Q: The target is a polymerase/histidinol phosphatase N-terminal domain-containing protein from Eubacteriales, possibly just one domain of it: MTFDFHTHTVYSPGTFRPHGKGTMEENVRAAVEKGLDAVAISDHGPGHLFYGEDRNKLPEMREEIRRLQEKYPQIRIFLSVEANVIQNHGNCLDVQPEEFSRYDFVLAGYHFGTLHAHMLGNWMDSRGIRLPGTRRALTRANTAMNIAAVRSNNLRMLTHPGDKGRVDMAALARACAETDTWMEISTWHSHLTVEEIRIAMKEDVKFVISSDAHTPDRVGSFEGGLARAFEAGLPTERIVNIEER

The starting nanobody, numbered sequentially along its chain: QVQLVETGGGLVQTGGSLRLSCKASGRLSGIDYMGWFRQAPGKERDFVAKISRSGKDITYADSVKGRFTISRDNASNMVYLLMNNLKPEDTAVYYCAAARYGVTRADLVELVDYWGQGTQVTVSS

Structure prediction before any mutation:
């Protein structure tokens, strides 16, 4: 494994304690210890009510990354964001188009804790609570929202697609392929699942295995994602962050 | 490793046209954006154009907008720069560039990972 682009730090705050548990340097050091060539700091987008990053701290984050890049020249250190997909109009994200230049690249995904019309329905569905006649409508709405996000923005990766918001995976994978958007196989969230990978790999899309680490000790933890990719029969050339050494 | 090889440079008169080509080879799985930079004598290397793998995101420097066209052929791993209405200030060494990890800010020199050897373009008055 060559890189991990989905890591969180104390810049993903919480009500009483940070949602991300480590400093940037702790994540960088963990990535160096794992022998990675690159790591990204990709804290949650600012539209998350509970653990969204503070827009006003981006200059401080950029300066800290500059300092760390000097200290750890053996690894590339990127500044990114895991933006929230919140709607199916405008650019669909809690990160505006004019803000994209503040980051080296932008990730996006669906999360609970943002203001959007489908959060309650998706929460109930995720808990096994199914209201008759709503599942197809939720799937359609979630699919439209994610497709609109990947078509309206230059996203590097769509994070844990299918987690917490049921989607038409074939349609979403086609849109990702058409937009050069990578699809995440998240170790921590366990999405894409084996079946989701089998559906998505029929499209000409590329995949990334990531940790989604919220603590430094989980940075570069790819085992669960690798196992699912192998079980699905996903060729390694379709996985961007695999290199044979 | 990724190797980039430019061809198509040369001498041309003001108002003329050239087409630069860049062949990419090696392990290309982590590369999305490719582009062109140029360096005039005594100046820094400046952004010219970039293009995403799908061709959906194409960006030009203001100084070349409307005169230059970037394109790519993913089947052959080629990137092209069609330069029309050339001016003496376009005289430079032109470099093909690629960024690892799919970095969308491939218009910044510090985020480029692979460079070609360069091809000279000279525009005579």
């Amino acid at each position: 494994m060559t890189f991990d682009f989905h890591t969180h730090t104390v810049y993903s705050p919480g009500t009483f304690r940070p949602h991300g548990k480590g400093t940037m340097e702790e994540n960088v050091r963990a990535a160096v210890e794992k022998g990675l060539d690159a790591v990204a700091i990709s804290d949650h987008g600012p539209g998350h009510l509970f653990y969204g990053e503070d827009r006003n701290k981006l200059p401080e984050m950029r300066e800290e990354i500059r300092r760390l890049q000097e200290k750890y020249p053996q690894i590339r250190i990127f500044l990114s964001v895991e933006a929230n997909v919140i709607q199916n109009h405008g650019n669909c994200l809690d990160v505006q188009p004019e803000e994209f230049s503040r980051y080296d690249f932008v990730l996006a995904g669906y999360h609970f804790g943002t203001l959007h019309a489908h959060m309650l329905g998706n929460w109930m569905d995720s808990r096994g609570i199914r209201l008759p006649g709503t599942r197809r409508a939720l799937t359609r709405a979630n699919t439209a929202m994610n497709i609109a996000a990947v078509r309206s923005n230059n996203l590097r990766m769509l994070t844990h697609p299918g987690d917490k918001g049921r989607v038409d995976m074939a349609a979403l994978a086609r849109a990702c392929a058409e937009t050069d958007t990578w699809m995440e196989i998240s170790t921590w969230h366990s999405h894409l699942t084996v079946e989701e990978i089998r559906i998505a790999m029929k499209e000409d899309v590329k995949f990334v295995i990531s940790s989604d680490a919220h603590t430094p000790d989980r940075v570069g933890s790819f085992e669960g994602g690798l196992a699912r990719a192998f079980e699905a029969g996903l060729p390694t050339e379709r996985i961007v962050n695999i290199e044979e050494r | 490793q990724v190797q980039l090889v430019e061809t198509g440079g040369g001498l041309v008169q003001t108002g003329g046209s050239l087409r630069l080509s860049c062949k990419a080879s090696g392990r290309l799985s982590g590369i999305d954006y490719m582009g062109w930079f140029r360096q005039a004598p005594g100046k820094e290397r400046d952004f010219v154009a970039k293009i995403s793998r799908s061709g959906k995101d194409i960006t030009y420097a203001d100084s070349v907008k409307g005169r230059f066209t970037i394109s790519r052929d993913n089947a052959s791993n080629m990137v092209y720069l069609l330069m029309n209405n050339l001016k003496p200030e376009d005289t430079a060494v032109y470099y093909c560039a690629a960024a690892r990890y799919g970095v969308t800010r491939a218009d910044l020199v510090e985020l480029v990972d692979y460079w070609g050897q360069g091809t000279q373009v000279t525009v005579s008055s």

A: Nothing here comes from an assay; the structures and all effects on binding are model predictions.

Q: In the nanobody's CDR3, V103 rests against target F78 and F105, and R105 hydrogen-bonds to the backbone of target S101. What do V103→T and R105→Y do?

A: The variant scores far below the start. It has no reliable placement on the target, so contacts cannot explain the drop.

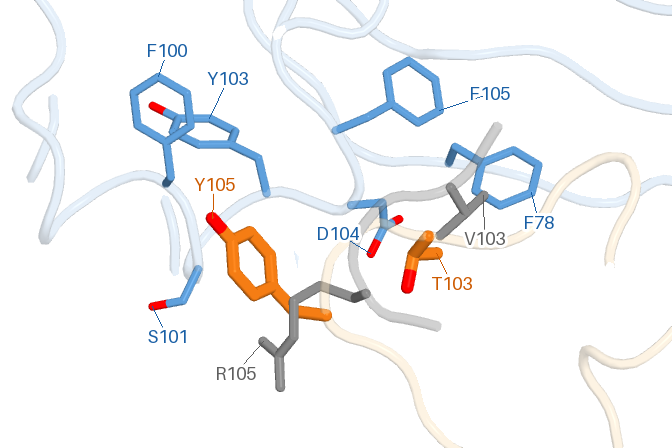
V103→T and R105→Y near target F78, S101 and F105, with old side chains gray, new ones orange and target residues blue. Throughout, dashed lines are the polar contacts of just the one model drawn; the discussion ignores those that don't recur across predictions.

Q: How about G55→S in CDR2, which grazes target D180, with Y101→L in CDR3, which lies against target F3, F5, A38 and F78?

A: The predicted effect is strongly negative, and the binding position is again uncertain. Leucine may cover that hydrophobic patch less well than a ring, though the serine could also be responsible.

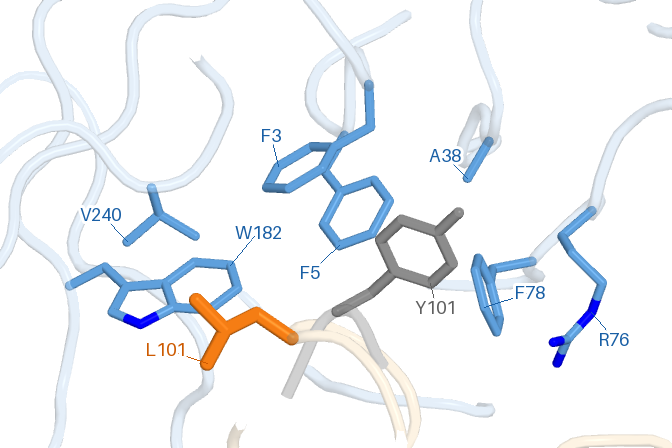
Y101→L beside target F3, F5, A38 and F78.

Q: CDR2's S54 hydrogen-bonds to target D180. What if S54→D accompanies V103→P, at the valine touching target F78 and F105?

A: This scores far below the start, with no dependable model of the complex. Aspartate might repel target D180, and proline might distort the loop.

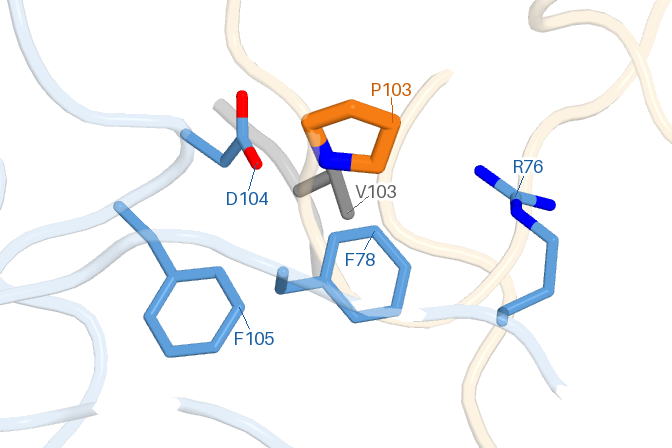
V103→P near target F78, D104 and F105.

Q: CDR1's D32 forms a salt bridge with target R156 but sits near the like-charged D180. CDR2's D57 touches and hydrogen-bonds to target N154. What comes of D32→Q and D57→R?

A: The variant scores far above the start and becomes the best design so far. Q32 gives up the salt bridge and rests on target W182. R57 hydrogen-bonds to target N154 and T181 and the backbones of L155, T179 and D180, despite lying near positive R156. Nanobody K56 gains a bond to the backbone of target A177, while S54 loses one of its bonds to D180. Arginine's reach and hydrogen-bond donors probably suit this acidic stretch, as may removing negative charge, but neither edit is isolated.

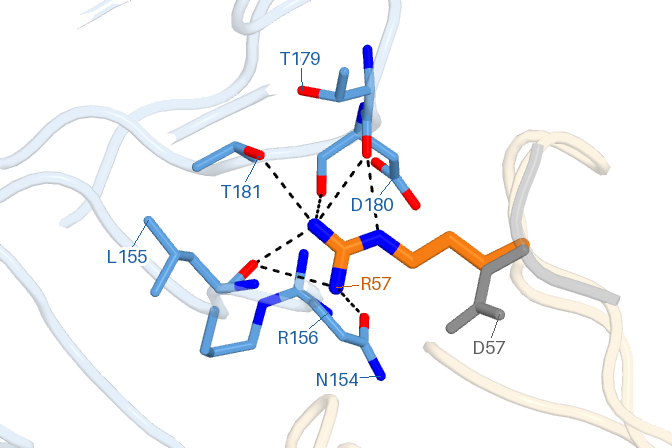
D57→R among target N154, L155, T179, D180 and T181, with the old binder laid onto the new pose.

Q: With those kept, what about G102→D and R105→N? CDR3's G102 bonds through its backbone to target R156. R105 lies along target S101, Y103 and D104, near positive R62.

A: The predicted effect is negative. D102 makes a salt bridge with target R156 but approaches negative D180. N105 bonds only to the backbone of target Y103, and nanobody Y101 leaves target F5. Repulsion and lost packing may outweigh the new bridge.

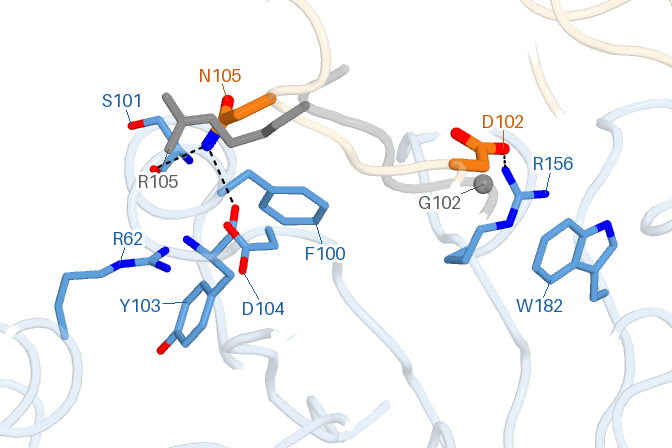
G102→D and R105→N near target S101, Y103, D104 and R156.

Q: CDR1's G30 has no lasting contact, and CDR3's L111 only brushes target R76 and F78. How do G30→R and L111→N fare?

A: They score above the best design so far, and both carry forward. R30 forms salt bridges with target D37 and E243, and N111 hydrogen-bonds to target R76, although nanobody Y101 loses contact with target F5. Either edit may help by giving a little-used position a polar partner.

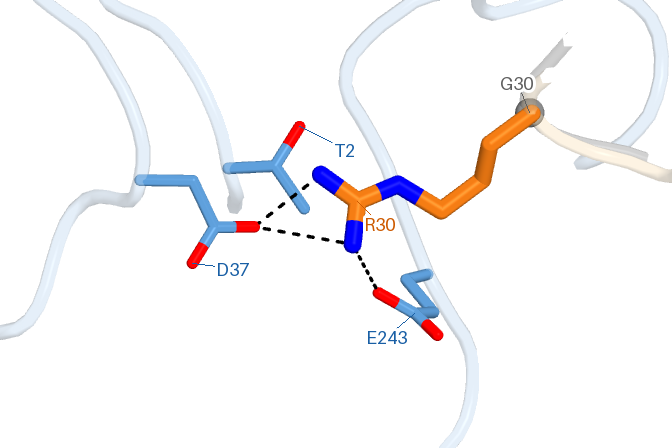
G30→R beside target D37 and E243.

Q: In that design, CDR3's T104 and R105 both bond to the backbone of target D104. T104 also touches target N154, and R105 bonds to S101. What follows from T104→N and R105→Y?

A: A large negative predicted effect. Both keep their backbone pairing with target D104 and bond to the backbone of N154. N104 also bonds to target R156, and Y105 meets F100 and V106. The lost hold on target S101 may matter more than these gains.

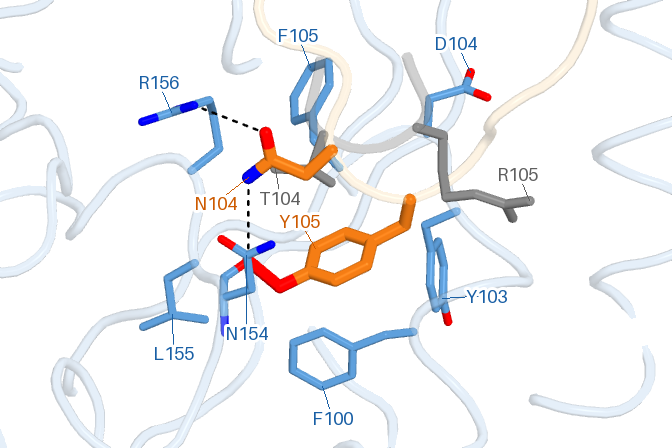
T104→N and R105→Y near target F100, D104, N154 and R156.

Q: And V103→T with R105→Y on the best design so far, where V103 touches target F78, D104 and F105, and R105 holds S101 and D104?

A: Here too, the pair scores far below its parent. T103 loses target F105, while Y105 rests on F100 and S101 without arginine's hydrogen bonds. Nanobody T104 also loses a bond to target D104. A polar threonine may suit the phenylalanines poorly.

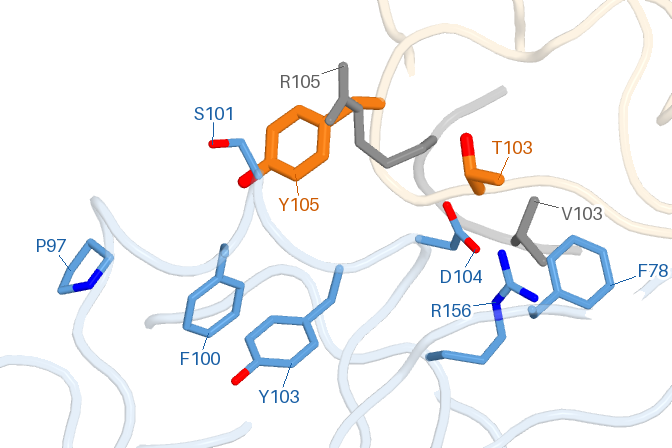
V103→T and R105→Y near target F78, F100, S101 and D104.

Q: What about T104→K and R105→H, at the positions paired with the backbone of target D104?

A: The predicted effect is sharply negative. K104 only skims the target, and H105 lies against target F78 and D104. The backbone pairing disappears and nanobody Y101 leaves target F78, suggesting an unseated CDR3, despite a new salt bridge from nanobody R100 to target E243.

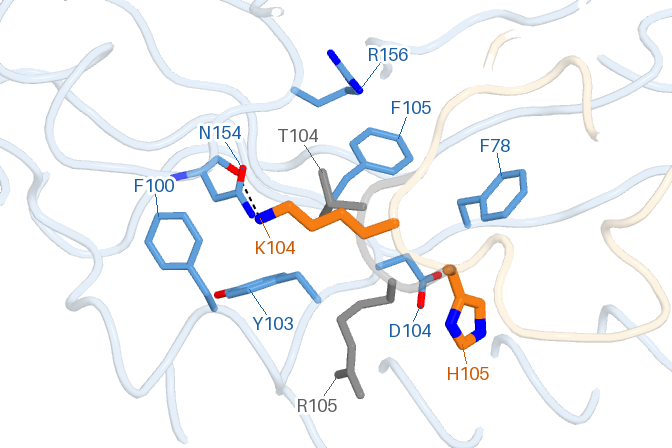
T104→K and R105→H near target F78, D104 and N154.

Q: Suppose G102→L and V103→I enlarge the glycine bonded to target R156 and the valine against F78, D104 and F105?

A: That lands far below the best design so far. I103 keeps valine's partners, but L102 touches target R156 without the hydrogen bond. Nanobody T104 and R105 each lose a bond to the target's backbone, so added bulk may displace the loop.

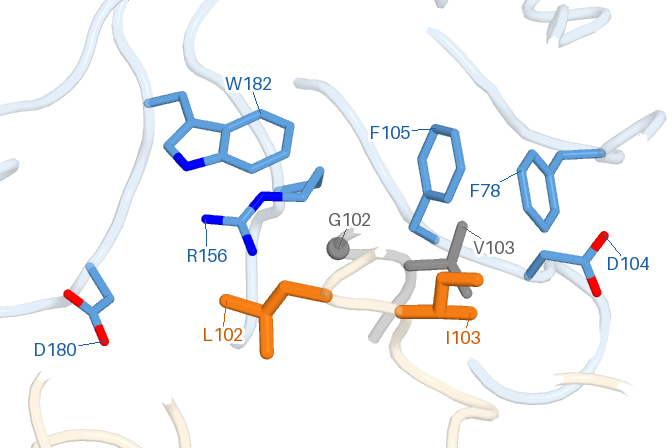
G102→L and V103→I near target F78, F105 and R156.

Q: And G102→L with R105→K, replacing residues bonded to target R156 and to S101 and D104, respectively?

A: Again the predicted effect is strongly negative. L102 lacks the bond to target R156, and K105 loses arginine's contacts while sitting near positive target R62. Keeping the charge appears insufficient, at least alongside L102.

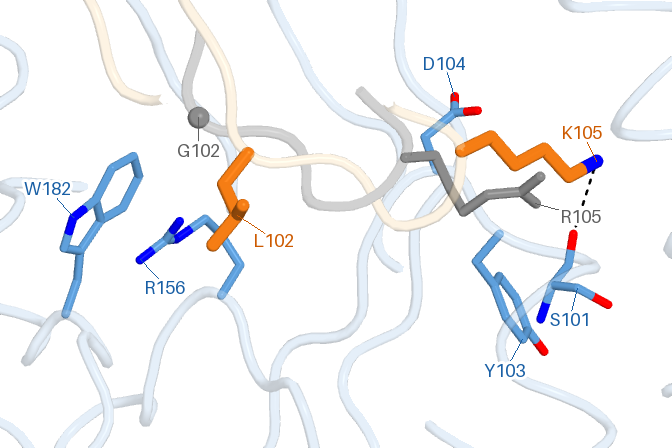
G102→L and R105→K near target S101, D104 and R156.

Q: R57 has its hydrogen-bond network around target N154 and D180, and V103 touches F78, D104 and F105. What happens with R57→F and V103→L?

A: The variant scores far below the best design so far. The nanobody shifts, F57 merely rests on target N153 and N154, and L103 loses D104. Nanobody K56 also releases target A177 and D180. Phenylalanine's side chain cannot donate hydrogen bonds, which likely contributes.

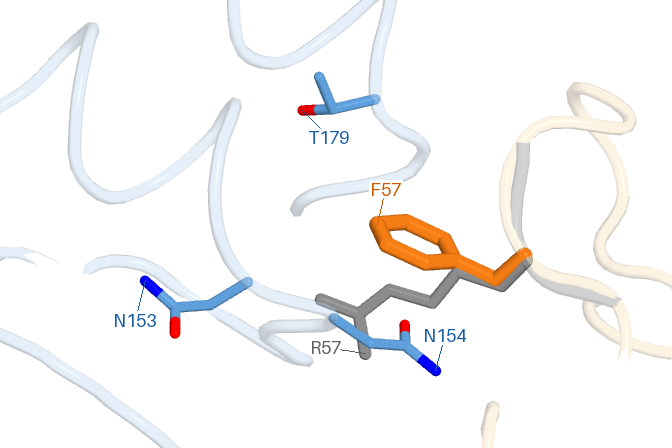
R57→F near target N153, N154 and T179, with the old binder laid onto the new pose.

Q: In CDR3, E110 grazes target R76 and N111 hydrogen-bonds to it. What do E110→N and N111→S give?

A: A negative predicted effect. Both new residues bond to target R76 through their backbones. Losing a nearby negative charge or asparagine's side-chain bond could explain the decline.

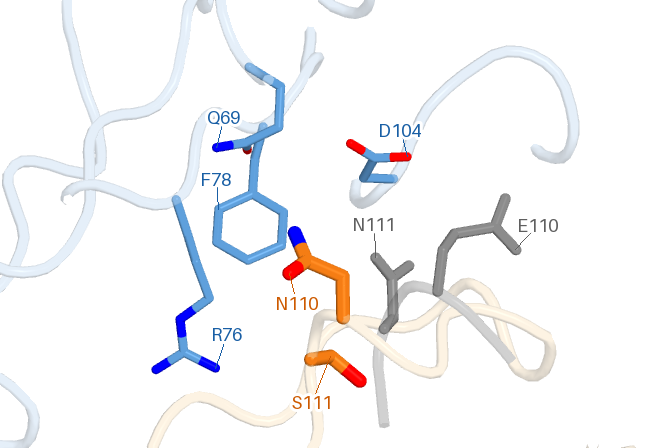
E110→N and N111→S near target R76.

Q: Y101 touches target F3, A38, R76 and F78, and V103 touches F78, D104 and F105. How about Y101→F with V103→M?

A: It scores below the best design so far. F101 trades target R76 for F5 and D37, and M103 trades D104 for F5. The hydrophobic contacts persist, so they do not clearly explain the drop.

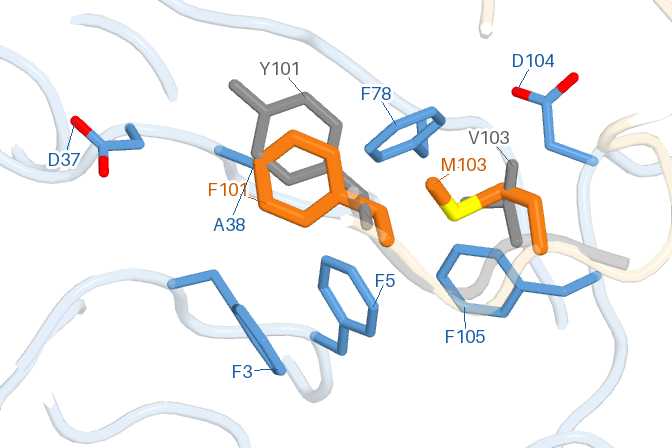
Y101→F and V103→M among target F3, F5, F78 and F105.

Q: Which design is best overall?

A: The one carrying G30→R, D32→Q, D57→R and L111→N. It scores far above the start, with a confidently predicted interface: QVQLVETGGGLVQTGGSLRLSCKASGRLSRIQYMGWFRQAPGKERDFVAKISRSGKRITYADSVKGRFTISRDNASNMVYLLMNNLKPEDTAVYYCAAARYGVTRADLVENVDYWGQGTQVTVSS

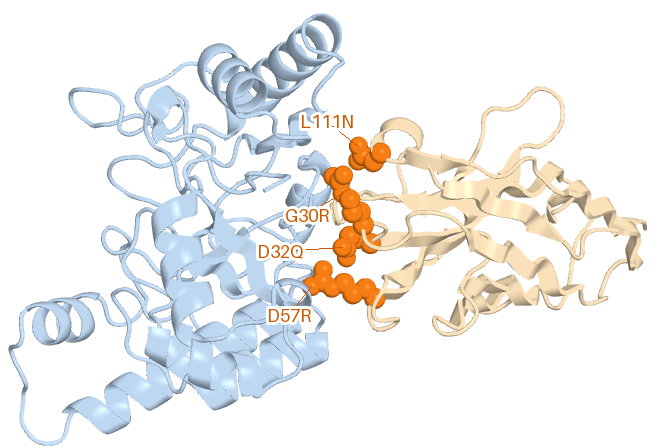
The final complex, with the target pale blue, the nanobody pale orange and side chains differing from the start as orange spheres.

Q: What does this target want from a binder?

A: Since edits come in pairs, individual preferences are inferences. The predictions favor keeping the center of CDR3: aromatic Y101 and compact, hydrophobic V103 around target F78, glycine at 102 beside target R156, and T104 and R105 along the backbone of target D104.

Around that core, they favor complementary polar side chains: R30 toward target D37 and E243, R57 donating hydrogen bonds around target D180, neutral Q32 against target W182, and N111 with E110 near target R76.

They disfavor negative charge near target D180, bulk at nanobody position 102, and replacements at 103 to 105, even conservative ones, that disturb the existing packing or hydrogen bonds.